Engineer: An aspartate puts a negative charge in a loop of our site on the XisI protein from Haliscomenobacter. The binder is an antibody Fv.

Target: MDKKIKKYQQVLEAFLQEEADSKTIPGIEFQVITDTRNNHFQLVETGWFEKQFIHSVIFHFQIKPDGKIWLLANNTDMLVAEELVKKGVPALDIVIGFHPESARQFTGFAVA

Starting design: VH: QITLKESGPTLVKPTQTLTLTCTFSGFVHLFSIPRISWIRQPPGKALEWLASINYKDKKTYNPSLKSRLTVTKDTSKNQVVLTMTNMDPVDTATYYCARYLRQSKHYWGQGTLVTVSS VL: DIQMTQSPSSLSTSVGDRVTITCRASQDIGYLIAWYQQKPGKAPKLLIYDVVTLASGVASRFSGSGSGTDFTFTISSLQPEDVATYFCQQYYKKLLTFGQGTKLEIK

Backbone model:
């Protein structure tokens, strides 16, 4: 279990850093924020763009104690769960957490 | 509130190039600007997807129209621009921009009718 | 290209009736389908995405089901304000495709 959790931490951190590095917008920082104690992983955009302050979560993952990765936020058009499968995460270790539980049975990913 | 608005000419002549702009307002996520799609609907007919551009500037085109289409994004102006060359009367349609987010709603602009005639 | 075949093309029924509209995809699209309502002169409005998920503010009388290639959209009890054309859309592939639409009318 601990080896799987550490592997998934590395997969998620690498994914988020890759996304943070994929674009530069003047005045905007893309911050990878991790809490390995509670296994939360976020990509956040922050900064001033023209006269508007921007602060928003782009991605949010949580690895739960059972070793499953919960997708809690995806504010892009990316099929992130499918991308994690391409990176070696089994589909049944992924929960699309922003779906209601009743919808998760149709996704091919884990229900819980 | 996030809104999309299409702008550009409402009348073009055959063979001219159409340029349409989709402008966003109420943005919270500049980097995560969703996939923006251009879709048209001829009067009384089905919706036809034209082109899309995502937050990483990856562009996708309807294969039957690809040689006539260009989509670009200007993040500094919160705009996505569609260019369609060699317009013909059969291209008369309402043109929509729409956005897609994996977690959120699909939003559509109000659309703009483009008439192609002499 | 993934073709979306929608049925029926038109439907006339009474207030309070159950309405069923189907879409068949030419290949497996998993769960990546949306349903839209479009009223004359208006842009399409999203009702359902990911097969079953109601968009925010959408009435509970609307529902979806299915998986793979066969999908169903249901209005449990038709209301007068539901007169519209309804479309399915796949977003499994980057080449987006739409059903041809179902025009819904009240007798």
């Amino acid at each position: 279990m601990d080896k799987k959790i550490k592997k998934y931490q590395q997969v998620l951190e690498a994914f988020l850093q890759e996304e943070a590095d994929s674009k530069t917008i003047p005045g905007i920082e893309f911050q990878v924020i991790t809490d390995t104690r509670n296994n939360h992983f976020q990509l956040v955009e922050t900064g001033w763009f023209e006269k508007q302050f921007i602060h928003s979560v782009i991605f949010h993952f949580q690895i739960k104690p059972d070793g499953k990765i919960w997708l809690l936020a995806n504010n892009t058009d990316m099929l992130v769960a499918e991308e994690l499968v391409k990176k070696g995460v089994p589909a049944l270790d992924i929960v699309i957490g922003f779906h209601p539980e009743s919808a998760r049975q149709f996704t091919g990913f884990a229900v819980a | 509130q996030i809104t999309l608005k299409e702008s550009g000419p409402t009348l073009v002549k055959p063979t001219q190039t159409l340029t349409l702009t989709c402008t966003f307002s109420g943005f919270v996520h500049l980097f995560s600007i969703p996939r923006i799609s251009w879709i048209r609907q001829p009067p009384g007919k089905a919706l036809e997807w034209l082109a899309s551009i995502n937050y990483k500037d990856k562009k996708t085109y309807n294969p039957s129209l690809k040689s006539r289409l260009t989509v670009t994004k200007d993040t500094s102006k919160n705009q996505v621009v569609l260019t369609m060359t060699n317009m013909d009367p059969v291209d008369t349609a309402t043109y929509y921009c729409a956005r897609y987010l994996r977690q959120s709603k699909h939003y559509w602009g109000q659309g703009t009718l483009v008439t192609v005639s002499s | 290209d993934i073709q979306m075949t929608q049925s029926p093309s038109s439907l006339s029924t009474s207030v309070g009736d159950r309405v069923t509209i189907t879409c068949r995809a030419s290949q497996d699209i998993g769960y990546l389908i949306a349903w839209y309502q479009q009223k004359p002169g208006k842009a399409p409005k999203l009702l359902i995405y990911d097969v079953v998920t109601l968009a925010s503010g959408v009435a509970s009388r609307f529902s979806g089901s299915g998986s793979g290639t066969d999908f169903t959209f249901t209005i449990s009890s038709l209301q007068p304000e539901d007169v519209a054309t309804y479309f399915c859309q796949q977003y499994y592939k980057k080449l987006l495709t739409f059903g041809q639409g179902t025009k819904l009318e009240i007798k």

Analyst: Every structure and binding effect here is inferred by computation, not observed. Numbering is sequential along each chain. HC and LC mark the binder's heavy and light chains; residues without a chain label are the target's.

Engineer: HC R35 forms a salt bridge with target D77, and LC Y31 hydrogen-bonds to target E82. Is HC R35H/LC Y31F predicted to make the binder less effective?

Analyst: Yes, less effective. Histidine still hydrogen-bonds to D77, and phenylalanine lies against H99, F106 and T107. Losing the charge pair and the hydroxyl's bond to E82 may explain the decline.

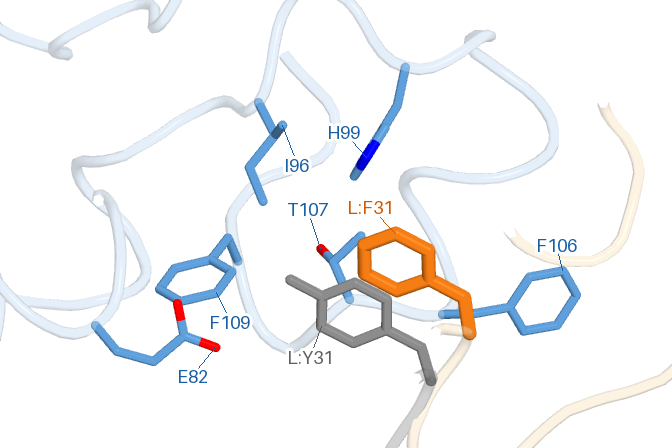
LC Y31F near target E82, H99 and F106, with the old side chain gray, the new one orange and target residues blue. Dashes in these pictures mark polar contacts in a single prediction; only those that persist from model to model count as bonds in the text.

Engineer: HC S32 hydrogen-bonds to the N75 backbone, while HC Y100 only grazes D77. Is HC S32G/Y100M tolerated without loss of predicted affinity?

Analyst: No, predicted affinity is lost. Methionine also just grazes D77, and glycine lacks the hydroxyl for N75. HC R102 loses its backbone bond to T76 too, perhaps reflecting looser loops.

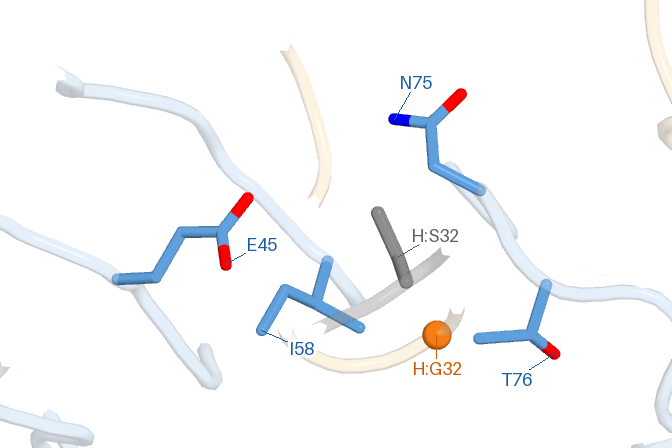
HC S32G beside target N75 and T76.

Engineer: HC L30 and HC F31 cover a hydrophobic patch including I28, F49 and I58, HC S32 bonds to N75, and HC R35 pairs with D77. Is HC L30T/F31A/S32G/R35G expected to keep, gain or lose binding?

Analyst: It is expected to lose a great deal, and no reliable bound arrangement emerges. Trimming so many side chains probably strips this loop of its grip, though no single replacement can be blamed.

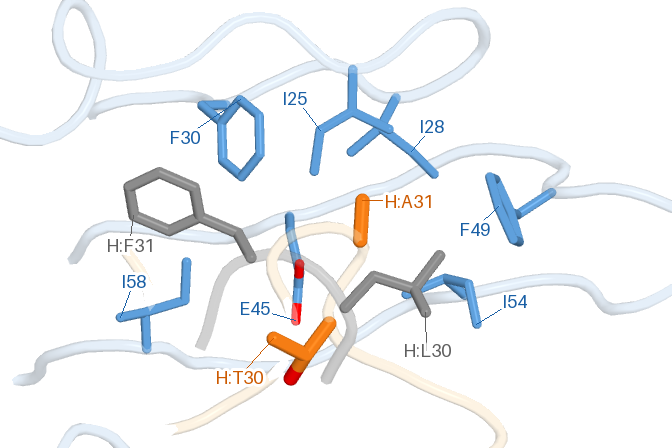
HC F31A/L30T laid onto the earlier pose, near target I28, F30, F49 and I58.

Engineer: HC F31 rests against F30, L43 and I58, and LC L32 against L79. Does HC F31N/LC L32G gain or lose computed affinity relative to the incumbent, still the starting design?

Analyst: It loses computed affinity, and the binder shifts. Asparagine reaches I25 and the T24 backbone, while glycine makes no lasting contact. Both give up nonpolar packing, the likely cost.

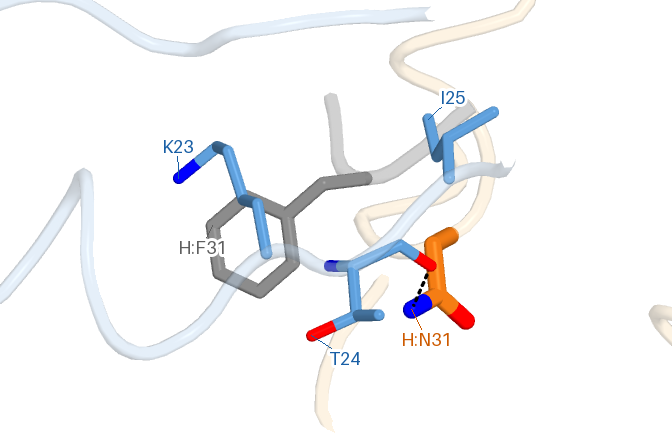
HC F31N near target K23, T24 and I25, with the old binder laid onto the new pose.

Engineer: HC H29 bonds to S56, HC F31 occupies its patch, HC N54 skims D77, and HC Q103 bonds to the N74 backbone. How would modelled binding shift with HC H29N/F31D/N54Y/Q103Y?

Analyst: It would likely weaken sharply. The model cannot place this variant with confidence, so its contacts are unknown. Putting aspartate's charge among hydrophobic residues is one plausible cause.

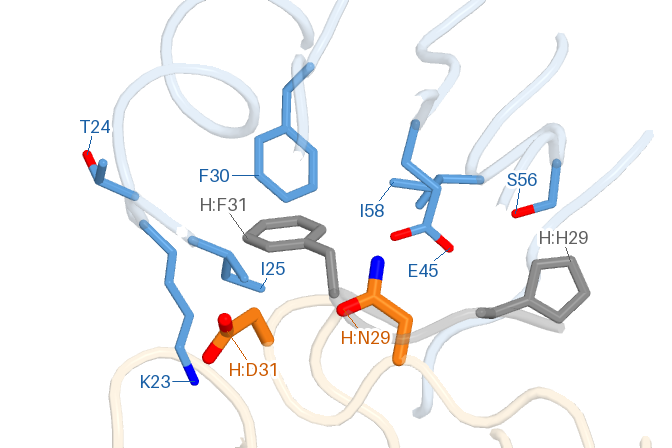
HC F31D/H29N laid onto the earlier pose, near target F30, E45, S56 and I58.

Engineer: HC Y55 hydrogen-bonds to E19 and K23 and, like HC S32, touches T76. In what direction, if any, would HC S32G/Y55S move predicted binding?

Analyst: Steeply downward, with no dependable structure for the complex. I infer that removing the ring and the serine's bond to N75 leaves that target loop poorly supported.

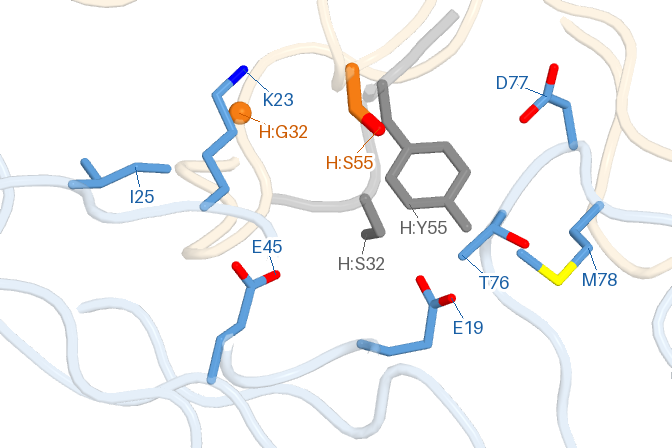
HC Y55S/S32G laid onto the earlier pose, near target E19, K23 and T76.

Engineer: HC H29 meets S56 and N75, HC F31 meets F30 and I58, HC I33 has no stable partner, and LC Y92 brushes L79. Does HC H29N/F31Y/I33L/LC Y92K make the modelled binder less effective?

Analyst: No, about equally effective, so the incumbent stays. Tyrosine keeps much of the packing and bonds to E19, suggesting that an aromatic ring suits this spot. Asparagine bonds to the N75 backbone, leucine's backbone bonds to K23, and lysine finds no steady partner.

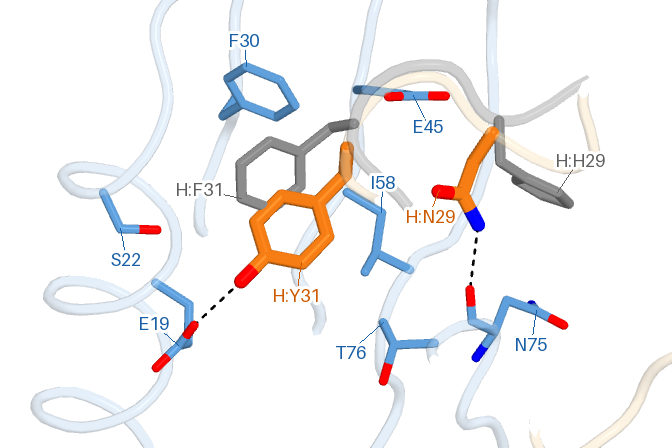
HC F31Y/H29N among target E19, F30, I58 and N75.

Engineer: HC L30 contacts I28, F49 and I54, and HC L101 contacts T76. Is HC L30V/L101A tolerated without loss of computed affinity?

Analyst: Yes, and computed affinity even improves, so both replacements carry forward. Valine sits against I25 and F49, and alanine against N75. Smaller side chains may let the loops settle differently: HC H29 now bonds to E45 and HC P34 reaches T76, although some other hydrogen bonds disappear.

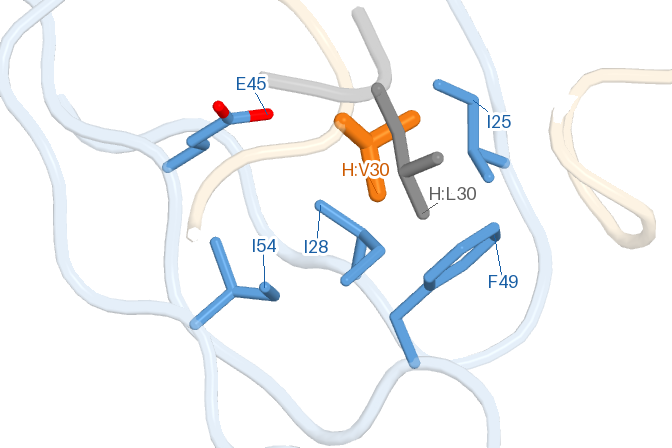
HC L30V near target I25, I28, F49 and I54.

Engineer: HC R102 touches N74 and bonds to H99 and the T76 backbone, while LC T53 hardly reaches P100 and A103. Is HC R102Q/LC T53I expected to keep, gain or lose binding?

Analyst: It is expected to gain, and becomes the incumbent. Glutamine keeps the backbone bond, hydrogen-bonds to N74 and lies against F98. Isoleucine covers H99, P100 and A103. Either the neutral amide's fit or the added nonpolar surface could be responsible.

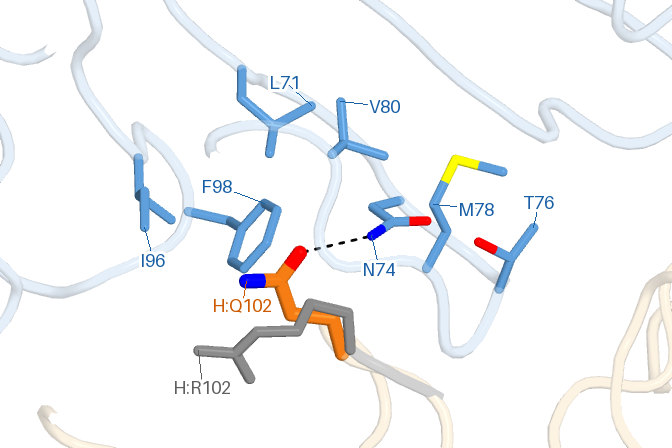
HC R102Q beside target N74, T76 and F98.

Engineer: HC K56 pairs with E19 and LC Y92 brushes L79, while HC I33 and LC K94 have no stable contacts. Does HC I33L/K56R/LC Y92R/K94E gain or lose predicted affinity against the incumbent?

Analyst: It gains predicted affinity, and all these replacements are kept. HC R56 retains the E19 salt bridge and adds packing against M78, while LC R92 pairs with E82. HC L33 stays unengaged, and LC E94 sits near the like-charged D77. The arginines seem the likeliest contributors, but neither is isolated.

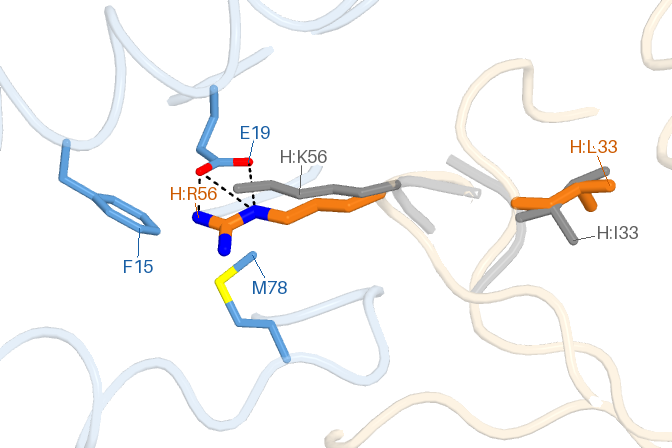
HC K56R/I33L with target F15, E19 and M78.

Engineer: HC H29 now rests on F49 and I54, and HC Q102 bonds to N74. How would computed binding shift with HC H29W/Q102I?

Analyst: It would likely weaken greatly. Tryptophan holds no steady contact. Isoleucine touches a broader stretch, including M78 and L79, but its side chain cannot hydrogen-bond to N74. The extra packing apparently fails to repay these losses.

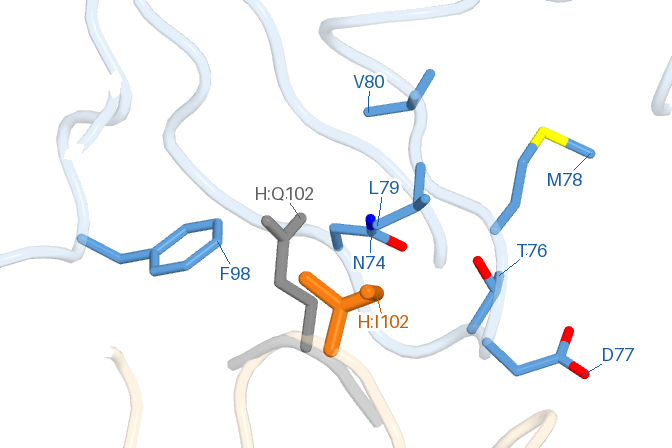
HC Q102I among target N74, M78, L79 and F98.

Engineer: HC P34 leans on T76, and HC R56 engages E19 and M78. Which way, if any, would HC P34G/R56S move predicted binding?

Analyst: Downward. Glycine only skims the T76 loop, and serine makes no lasting contact. The missing salt bridge and a more flexible backbone could both contribute.

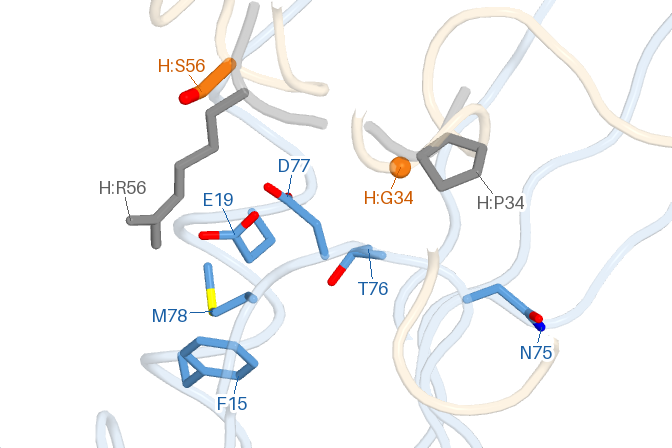
HC P34G/R56S near target E19, T76 and M78.

Engineer: HC H29 touches F49 and I54, LC V52 touches A103 and F106, and HC R56 and LC R92 pair with E19 and E82. Is HC H29Y/R56W/LC V52I/R92L predicted to make the binder less effective?

Analyst: Yes, less effective. Tyrosine meets Q52 and I54, tryptophan bonds to E19 and S22, isoleucine adds S102, and leucine just grazes L79. Both salt bridges are gone, and the neutral contacts probably fall short of replacing them.

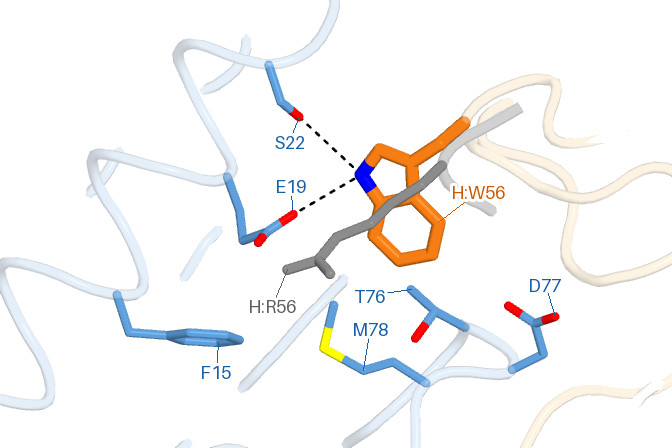
HC R56W near target E19, S22, T76 and M78.

Engineer: HC Q102 engages N74 and F98, and LC R92 pairs with E82. Is HC Q102R/LC R92K tolerated without loss of modelled affinity?

Analyst: No, much modelled affinity is lost. Arginine keeps the T76 backbone bond but gives up the N74 hydrogen bond and the F98 contact. Lysine merely brushes L79 and misses E82, suggesting that reach and shape matter there as well as charge.

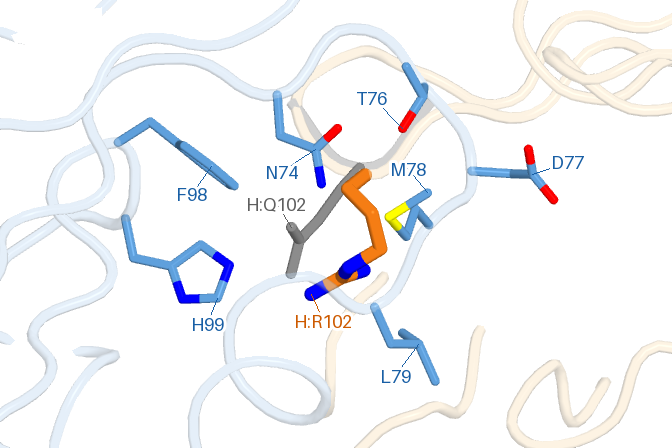
HC Q102R beside target N74, D77, L79 and F98.

Engineer: HC Y55 now nestles among K23, I58, F59, T76 and M78, and LC I53 covers H99, P100 and A103. Should we expect HC Y55L/LC I53V to keep, gain or lose binding?

Analyst: Expect a large loss. Leucine retains only a backbone bond to K23, and valine touches only P100. Both are hydrophobic, but they seem too small to fill these spaces.

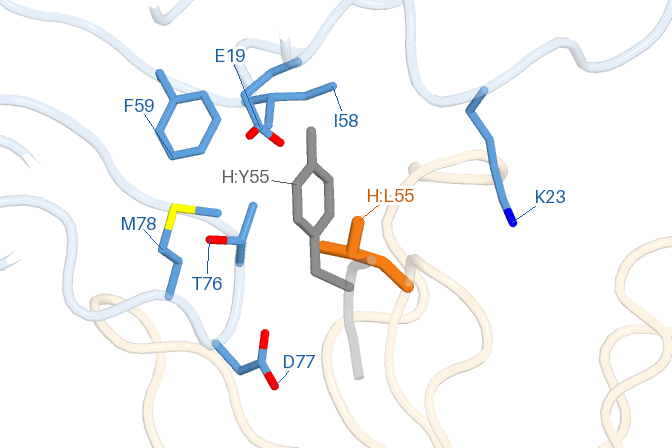
HC Y55L among target K23, I58, F59, T76 and M78.

Engineer: HC H29 contacts F49 and I54, HC T60 has no stable partner, HC A101 fits against N75 and T76, and HC Q102 bonds to N74. Does HC H29N/T60Y/A101L/Q102R gain or lose computed affinity against the incumbent?

Analyst: It loses computed affinity heavily. Asparagine moves to E45, tyrosine stays unengaged, and leucine makes less contact than the smaller alanine. Arginine again lacks the N74 hydrogen bond. A poorer fit along N74 to T76 is a reasonable inference.

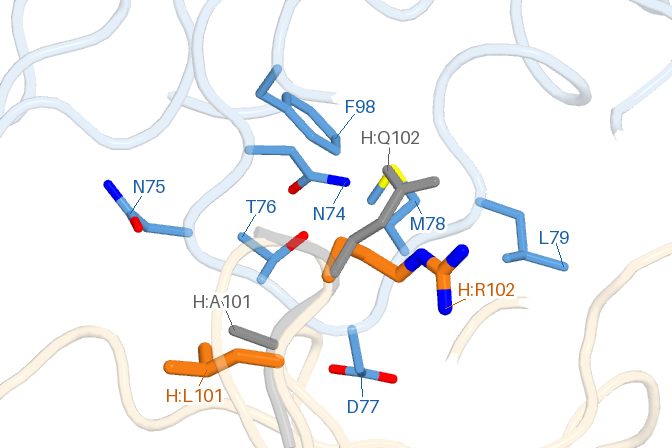
HC Q102R/A101L along target N74, N75, T76 and D77.

Engineer: HC R56 pairs with E19, HC Y100 rests on D77, HC Q102 bonds to N74 and T76, and LC R92 pairs with E82. How would predicted binding shift with HC R56H/Y100I/Q102K/LC R92Q?

Analyst: It would likely weaken a great deal, and the binder changes position. Histidine hydrogen-bonds to E19, lysine touches only L79, and isoleucine and glutamine hold nothing steadily. Losing both salt bridges along with the HC Q102 bonds probably removes too many anchors.

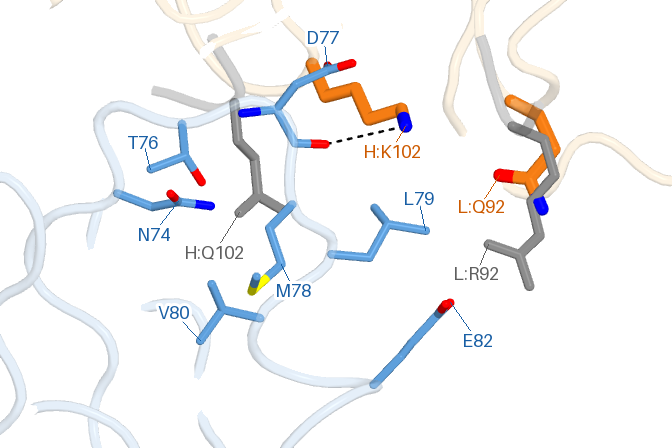
HC Q102K/LC R92Q near target N74, T76, L79 and E82.

Engineer: Which design is best overall?

Analyst: The incumbent, carrying HC L30V/I33L/K56R/L101A/R102Q and LC T53I/Y92R/K94E. It is predicted to bind far better than the start, with a confidently modelled interface.

Final design: VH: QITLKESGPTLVKPTQTLTLTCTFSGFVHVFSLPRISWIRQPPGKALEWLASINYRDKKTYNPSLKSRLTVTKDTSKNQVVLTMTNMDPVDTATYYCARYAQQSKHYWGQGTLVTVSS VL: DIQMTQSPSSLSTSVGDRVTITCRASQDIGYLIAWYQQKPGKAPKLLIYDVVILASGVASRFSGSGSGTDFTFTISSLQPEDVATYFCQQYRKELLTFGQGTKLEIK

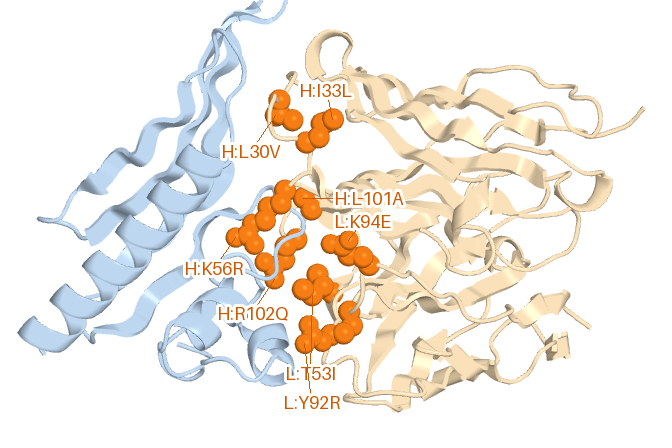
The final complex, with the target pale blue, the binder pale orange and side chains that differ from the start as orange spheres.

Engineer: What does this target want from a binder?

Analyst: The replacements all come in groups, so each preference is an inference. Along target N74 to D77, the predictions favor a close fit: small HC A101, neutral amides at HC Q102 and HC Q103, and HC P34 and HC R35 against T76 and D77. HC S32 adds hydrogen bonding to E45.

They also favor aromatic rings at HC F31, against I28, F49 and I54, and at HC Y55, against I58, F59 and M78. Arginines at HC 56 and LC 92 suit the acidic E19 and E82, and nonpolar LC I53 suits the surface around P100.

They disfavor small or charged residues at HC 31, a smaller side chain at HC 55, glycines in the first HC loop, lost salt bridges, and arginine, lysine or isoleucine at HC 102, even when the new side chain touches more of the target.